# An antibody Fv against a Pseudomonas DUF3892 protein

The target is a DUF3892 domain-containing protein from Pseudomonas.

Target sequence: MSFLIYRTKIDSASGNIVAVRTCAKGGNEWFWVETGFIVQLIKQGVVFNTFREIGKDNWKIGAQVEIYDEKFLRTVANGTEKDNLESLPSDKV

Starting Fv, with heavy (HC) and light (LC) chains each numbered sequentially: VH: QVQLQQSGPRLVRPSQTLSLTCAISGDSTSDSVYYLSWIRQSPSRGLEWLGRTLSHFPGDDDYAVSVKSRITVNPDTSRNQFTLQLNSVTPEDTALYYCARSILTPDHDGNPFDYWGQGTLVTVSS VL: QSALTQPASVSGSPGQSITISCTGTSSDVERYNFISWYQQHPDKAPKVLLYENTKRASGVSSRFSGSKSGNTASLTISGLQAEDQADYHCSSHLFGGYVVFGGGTKLTVL

Predicted starting complex, target first:
Amino acid sequence: MSFLIYRTKIDSASGNIVAVRTCAKGGNEWFWVETGFIVQLIKQGVVFNTFREIGKDNWKIGAQVEIYDEKFLRTVANGTEKDNLESLPSDKV
Amino acid sequence: QVQLQQSGPRLVRPSQTLSLTCAISGDSTSDSVYYLSWIRQSPSRGLEWLGRTLSHFPGDDDYAVSVKSRITVNPDTSRNQFTLQLNSVTPEDTALYYCARSILTPDHDGNPFDYWGQGTLVTVSS
Amino acid sequence: QSALTQPASVSGSPGQSITISCTGTSSDVERYNFISWYQQHPDKAPKVLLYENTKRASGVSSRFSGSKSGNTASLTISGLQAEDQADYHCSSHLFGGYVVFGGGTKLTVL
Repeated sequence: MSFLIYRTKIDSASGNIVAVRTCAKGGNEWFWVETGFIVQLIKQGVVFNTFREIGKDNWKIGAQVEIYDEKFLRTVANGTEKDNLESLPSDKV
Repeated sequence: QVQLQQSGPRLVRPSQTLSLTCAISGDSTSDSVYYLSWIRQSPSRGLEWLGRTLSHFPGDDDYAVSVKSRITVNPDTSRNQFTLQLNSVTPEDTALYYCARSILTPDHDGNPFDYWGQGTLVTVSS
Repeated sequence: QSALTQPASVSGSPGQSITISCTGTSSDVERYNFISWYQQHPDKAPKVLLYENTKRASGVSSRFSGSKSGNTASLTISGLQAEDQADYHCSSHLFGGYVVFGGGTKLTVL
């Protein structure tokens, strides 16, 4: 019951993540899902991790995503790696 | 530069468990995520995908319906290898067994098996 | 119950083009979303030629091409050469990670 996030949509005015591109770990169908629904799933115990390219066709499962301030997404801080949500490819809207 | 090297017995008696090992080398990072599949080949059935597991993460394994009740594929990341266990074998399980890798990428269905082991011919006979 | 059907054998002469078909049943559309093709010489493991219906794997000659129409995928080999004599397998990569192979086709170059 874990999901991967490899891409984000960011609202240009606020800088907030408004949607993520996500799939179940081991799945092959990816969806854009609004942040508000991701927050509800995390509150229900669903685990999300970042998923980022570290070389051509070479991907790594990164940091766990958590909720902050009741409604926003961030990655669990580890201080030494750039596996954060902010490091993922993003689309500005 | 990825290589898959297989090992295991070549003769198994009916009703016993077939166990094979696939060791992976040439991967310079332990962070890489990929699937390891087991595929077998016989003159009567051709190539038959049996199941897969994800590297480095215990997770949902996928198994072919035809063997789902008898098969387990286990990762051993400490030894950079994977095992196949097939229980209660019959002569119909006689085949050339391969391990094969496929990479995991986002928004991309059907990544091919890009590296294969050398094959292990297993005979099931009394 | 659904399987990918390939002709058991095909043959051609050097320089000709040949096509190998891979057909699924009409009742299982998801089995044909993405087709891969593998070449297998005697006593060797299969080697990927094409994936995602038409994309060539790294290092594969442009003489190999793929297409898909309805429930049938095709591998075409142009400019046939003696070294193309091998077995050819198609596979379908299904939703949920399940994989099905065709029965294989023996290509003879005369």

All structures and effects on binding described here are computed predictions, untested by experiment.

## CDR-H3 and the target's 25–30 loop

The first candidate, HC I103L/L104R, has a far higher predicted affinity than the starting design and becomes the running best. HC L104 lies against target F51; arginine keeps that contact and adds hydrogen bonds to the backbone of target A24, K25 and G27. HC L103 retains target D57 and also reaches N58. Elsewhere, HC D31 loses its salt bridge to target K60, and HC Y35 its hold on target G26. Arginine's long reach and multiple donors plausibly suit exposed backbone carbonyls, although the two replacements are not separated here.

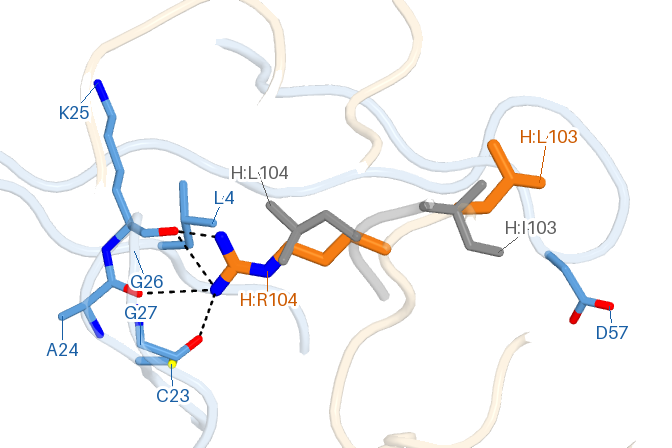
HC I103L/L104R near target A24, K25, G27 and D57, with old side chains gray, new ones orange and target residues blue. Here and below, any dashes link polar atoms that lie close in one sampled model; a bond that most other predictions lack is treated as absent in the text.

## CDR-H1 beside target N58 and K60

HC D31E/S32T scores above the running best and is carried forward. HC D31 only grazes target W59 and K60, whereas glutamate rests against K60 and restores the salt bridge, perhaps helped by its extra methylene. At HC 32, threonine trades serine's hydrogen bond to target N58 for a packing contact. Either change may contribute.

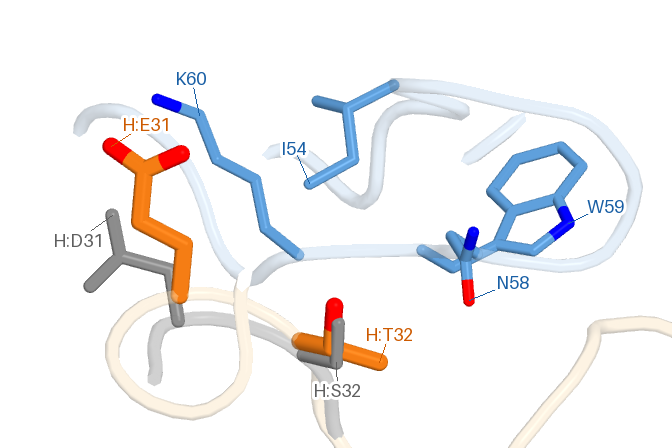
HC D31E/S32T beside target N58, W59 and K60.

## The target's aromatic patch and its surroundings

With HC Y35N/P106F, predicted affinity is far lower, and the running best stands. HC P106 had nestled among target Y6, W30, F51 and W59, while HC Y35 only brushed target G26. The candidate cannot be placed reliably on the target, so its contacts are unknown. Proline offers a compact ring and a constrained backbone, and phenylalanine may disturb both fit and loop shape.

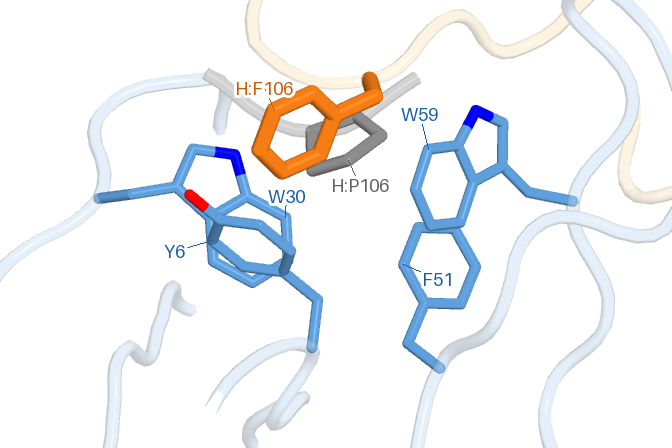
HC P106F with target Y6, W30, F51 and W59.

HC V33W/F57W/P106L/D109S scores far below the running best and is dropped. Again, no dependable binding geometry emerges. Besides removing the proline, it enlarges HC V33, which contacts target F51, K60 and I61 and shares a backbone hydrogen bond with W59, and HC F57, which meets target K25 and I61. HC D109 had only a marginal contact with target N28. Crowding by the tryptophans and loss of the proline are both possible causes.

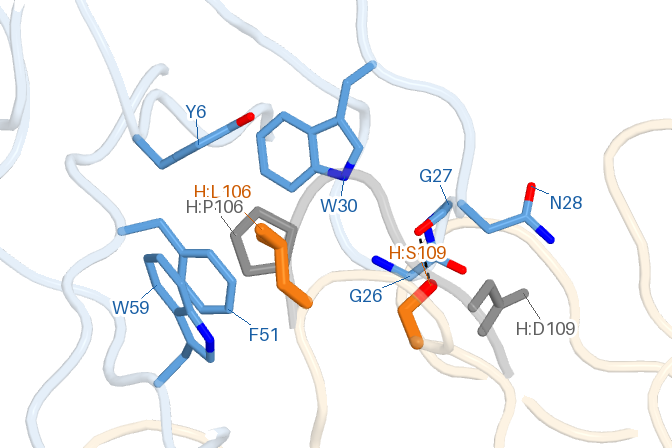
HC P106L/D109S with target Y6, N28, W30, F51 and W59.

## Around target K25 and G26

Predicted affinity is about unchanged for HC Y35R/D109S, which is not adopted. Where tyrosine skimmed target G26, HC R35 hydrogen-bonds to the backbone of target G26 and G27, and to N28. HC S109 also meets target N28 more firmly than aspartate did. These added contacts do not explain the level result; the cost of stripping water from polar groups may offset them.

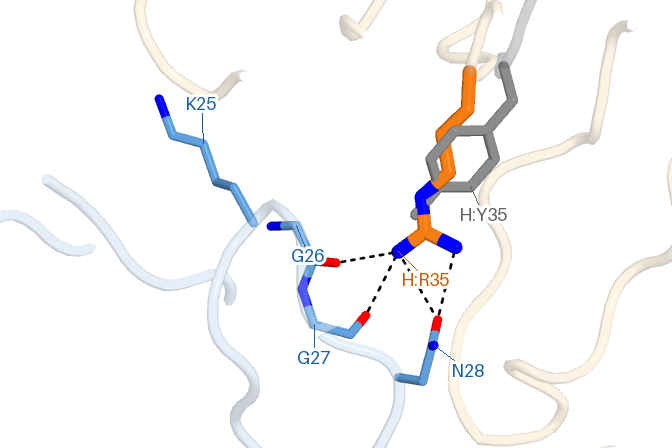
HC Y35R beside target G26, G27 and N28.

HC T32S/R104Y scores about level with the running best, which stays in place. Serine recovers its hydrogen bond to target N58 in place of threonine's packing. HC Y104 keeps the contact with target F51 and bonds to the backbone of G26 and G27, where arginine engaged A24, K25 and G27. It also leans on target G26, as HC L54 now does. This suggests that reaching the loop backbone with a polar group matters more at HC 104 than positive charge.

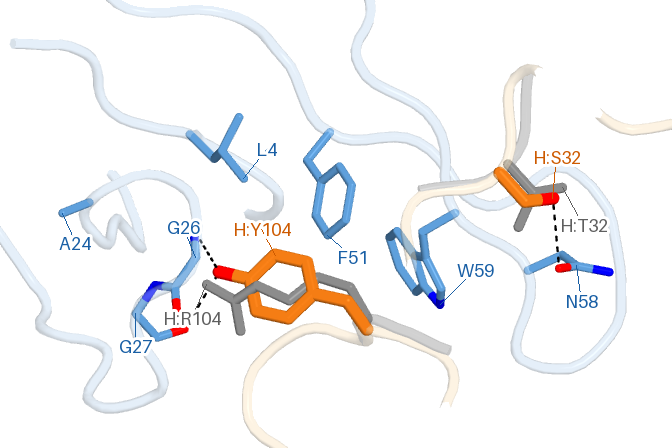
HC T32S/R104Y with target G26, G27, F51 and N58.

HC Y35F/D60Y gives higher predicted affinity and becomes the running best. Without the hydroxyl, HC F35 settles against target G26, previously a glancing contact. HC D60 touched only target G26; tyrosine covers both K25 and G26 and hydrogen-bonds to the side chain and backbone of target S2. Aromatic rings plausibly suit the flat surface exposed by glycine and the aliphatic stem of lysine, though each replacement's share is unknown.

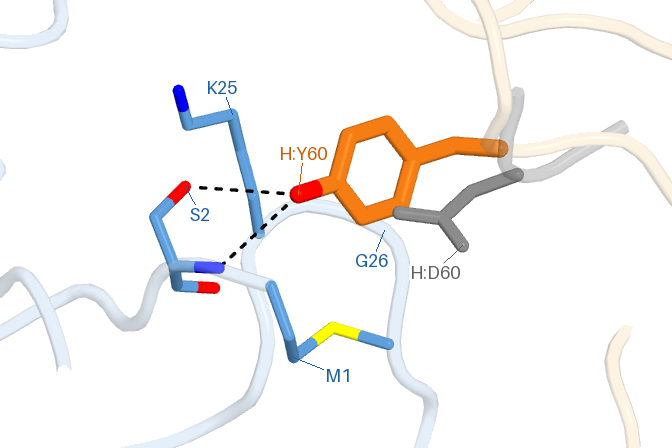
HC D60Y near target S2, K25 and G26.

The double reversion HC Y60D/R104L scores far below the running best and is discarded. Aspartate bonds to target S2 and forms a salt bridge with K25, but gives up the ring's packing. Leucine keeps target F51 yet cannot supply arginine's hydrogen bonds to the backbone. Three neighbours also lose interactions: HC R52 with target N28, HC T105 with target D57, and HC D107 its packing with target Y6. The new charge pair apparently cannot compensate.

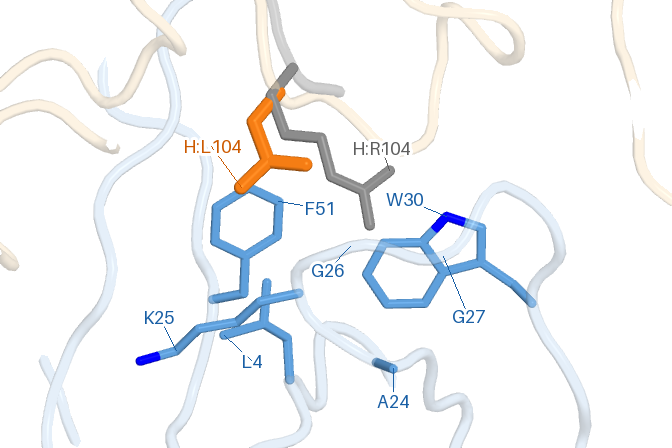
HC R104L with target A24, K25, G27 and F51.

Predicted affinity for HC Y60M/L103I is far lower, so neither replacement is kept. Methionine touches target G26 but loses tyrosine's contacts with K25 and S2, while HC 103 meets target D57 with either side chain. HC R52 again loses its bond to target N28 and HC T105 its contact with target D57, although HC T32 gains a bond to target N58. The contacts point toward the missing ring at HC 60, but isoleucine's branching could also alter CDR-H3.

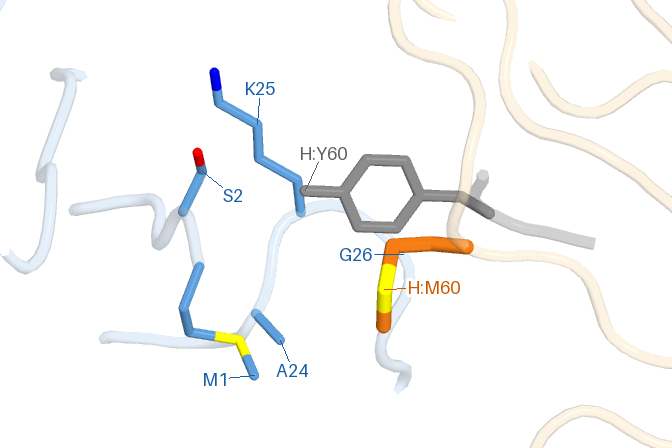
HC Y60M near target S2, K25 and G26.

## CDR-H3 across target F51, D57 and W59

HC R104L/P106V scores far below the running best and is set aside. The modelled complex is too uncertain to supply new contacts. The replacements remove both the arginine that bonds to the backbone of target A24, K25 and G27 and the proline seated in the aromatic patch. Phenylalanine, leucine and valine at HC 106 all accompany this loss of a defined complex, which implicates the proline, although it is never replaced alone.

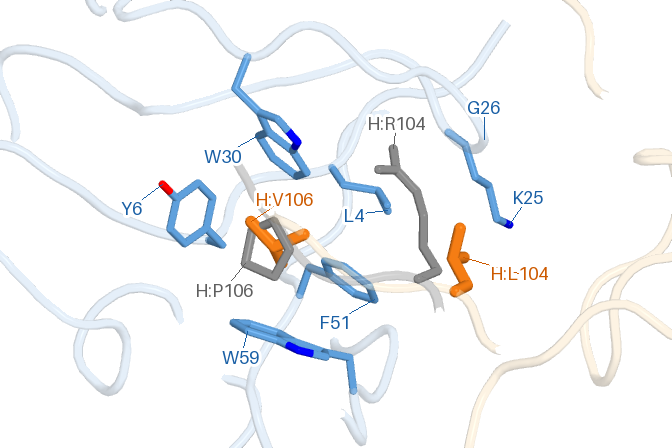
HC R104L/P106V with target Y6, K25, W30, F51 and W59.

For HC T29N/T105I/H108R with LC N33K, predicted affinity is higher, and all four replacements enter the running best. Two positions without stable partners acquire them: HC N29 touches target I54, and HC R108 forms a salt bridge with target D57. HC I105 lies against target D57 and W59 as threonine did, with a more hydrophobic surface. LC 33 makes no lasting contact before or after.

Nearby, HC T32 gains a hydrogen bond to target N58, HC R52 gains one to the backbone of target G26, and LC F95 meets target E29, while HC Y60 loses its bond to the backbone of target S2. The benefit cannot be assigned to any one change.

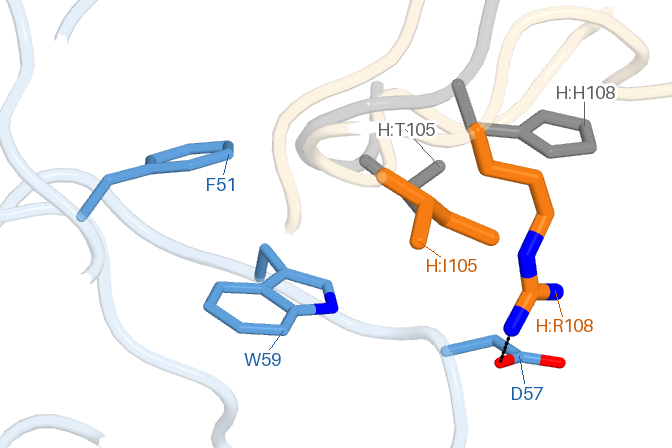
HC T105I/H108R with target F51, D57 and W59.

## The flanks at target N58 and K25

HC T32W/I105Y scores far below the running best and is not retained. Tryptophan touches target I54 and N58 but lacks threonine's hydrogen bond to N58, and HC N29 loses its contact with target I54. HC Y105 has the same partners as isoleucine, target D57 and W59. These modest changes hardly account for so large a drop; one or both rings may be too bulky.

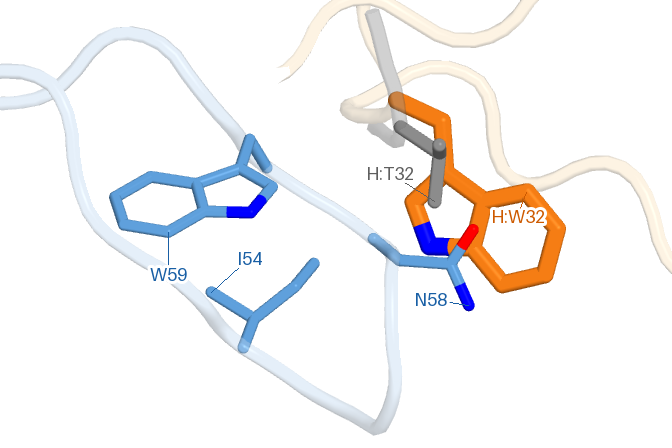
HC T32W beside target I54, N58 and W59.

With HC Y60F/R108T, predicted affinity is lower, leaving the running best as it is. Phenylalanine preserves the packing against target K25 and G26. Threonine at HC 108 gives up the salt bridge to target D57 and finds no other stable partner, and HC T32 loses its bond to target N58. HC R108T therefore seems the likelier cause, whether through lost contact or an effect of its branched side chain on the loop.

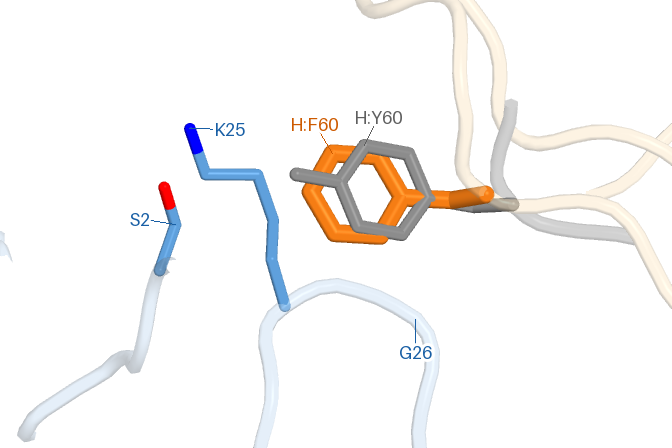
HC Y60F near target S2, K25 and G26.

HC T32M/R108H leaves predicted affinity about the same and is not carried forward. Methionine touches target N58 without threonine's hydrogen bond, and histidine forfeits the salt bridge to target D57. Contacts of HC N29 with target I54 and HC I105 with target W59 also lapse. The losses do not explain a level result, but they suggest that these interactions, including the salt bridge, are dispensable.

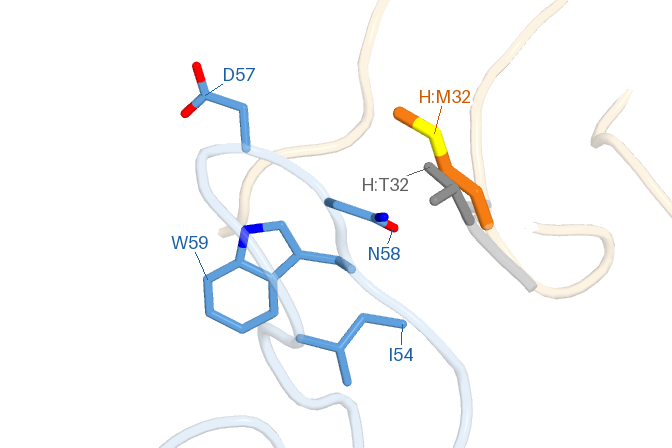
HC T32M with target I54, D57, N58 and W59.

HC T32V/Y60F scores roughly even with the running best, which is retained. Valine, similar in shape to threonine, stays against target N58 without the hydrogen bond, and phenylalanine covers target K25 and G26 as tyrosine does. Neither hydroxyl appears necessary, which supports attributing the drop with HC Y60F/R108T to the threonine.

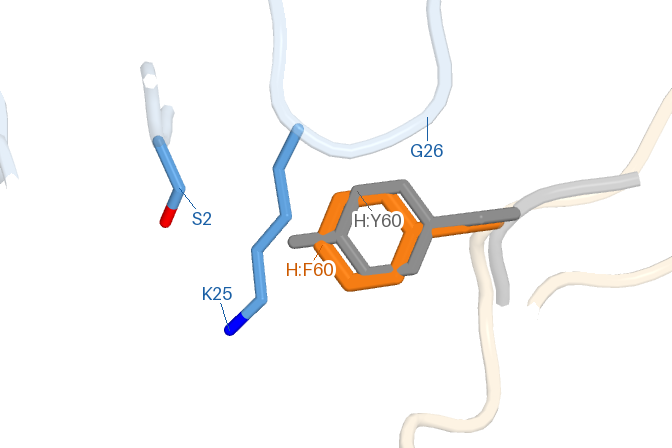
HC Y60F alongside target S2, K25 and G26.

## The interface as a whole

The overall best design carries HC T29N/D31E/S32T/Y35F/D60Y/I103L/L104R/T105I/H108R and LC N33K. Its predicted affinity is far higher than that of the starting Fv, and its interface is modelled with confidence.

Final sequence: VH: QVQLQQSGPRLVRPSQTLSLTCAISGDSNSETVYFLSWIRQSPSRGLEWLGRTLSHFPGYDDYAVSVKSRITVNPDTSRNQFTLQLNSVTPEDTALYYCARSLRIPDRDGNPFDYWGQGTLVTVSS VL: QSALTQPASVSGSPGQSITISCTGTSSDVERYKFISWYQQHPDKAPKVLLYENTKRASGVSSRFSGSKSGNTASLTISGLQAEDQADYHCSSHLFGGYVVFGGGTKLTVL

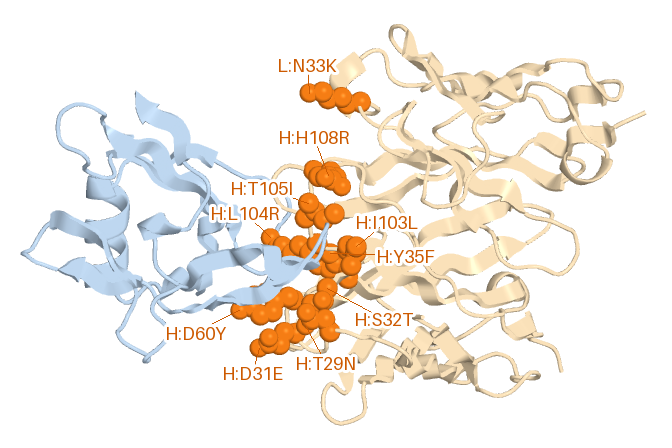
The final complex, with the target pale blue, the binder pale orange and side chains that differ from the start as orange spheres.

The predictions favor a binder whose CDR-H3 engages both the target's aromatic patch and the neighbouring loop. That means proline at HC 106 against target Y6, W30, F51 and W59, and a long hydrogen-bond donor at HC 104, arginine or tyrosine, that touches target F51 while reaching the backbone around G27. They also favor an aromatic ring at HC 60 over target K25 and G26.

The best design keeps HC D107 paired with target R21 and HC V33 bonded backbone to backbone with target W59, though neither is tested alone. HC E31, HC F35, HC L103 and HC I105 arrive in favorable combinations, so their individual worth is less certain. HC 32 accepts small or flexible side chains, and HC 108 accepts arginine or histidine.

The predictions disfavor combinations that replace HC P106, put leucine at HC 104, remove the ring at HC 60, place threonine at HC 108, or set large aromatics at HC 32 and HC 105 together. Extra hydrogen bonds or salt bridges do not by themselves ensure higher predicted affinity.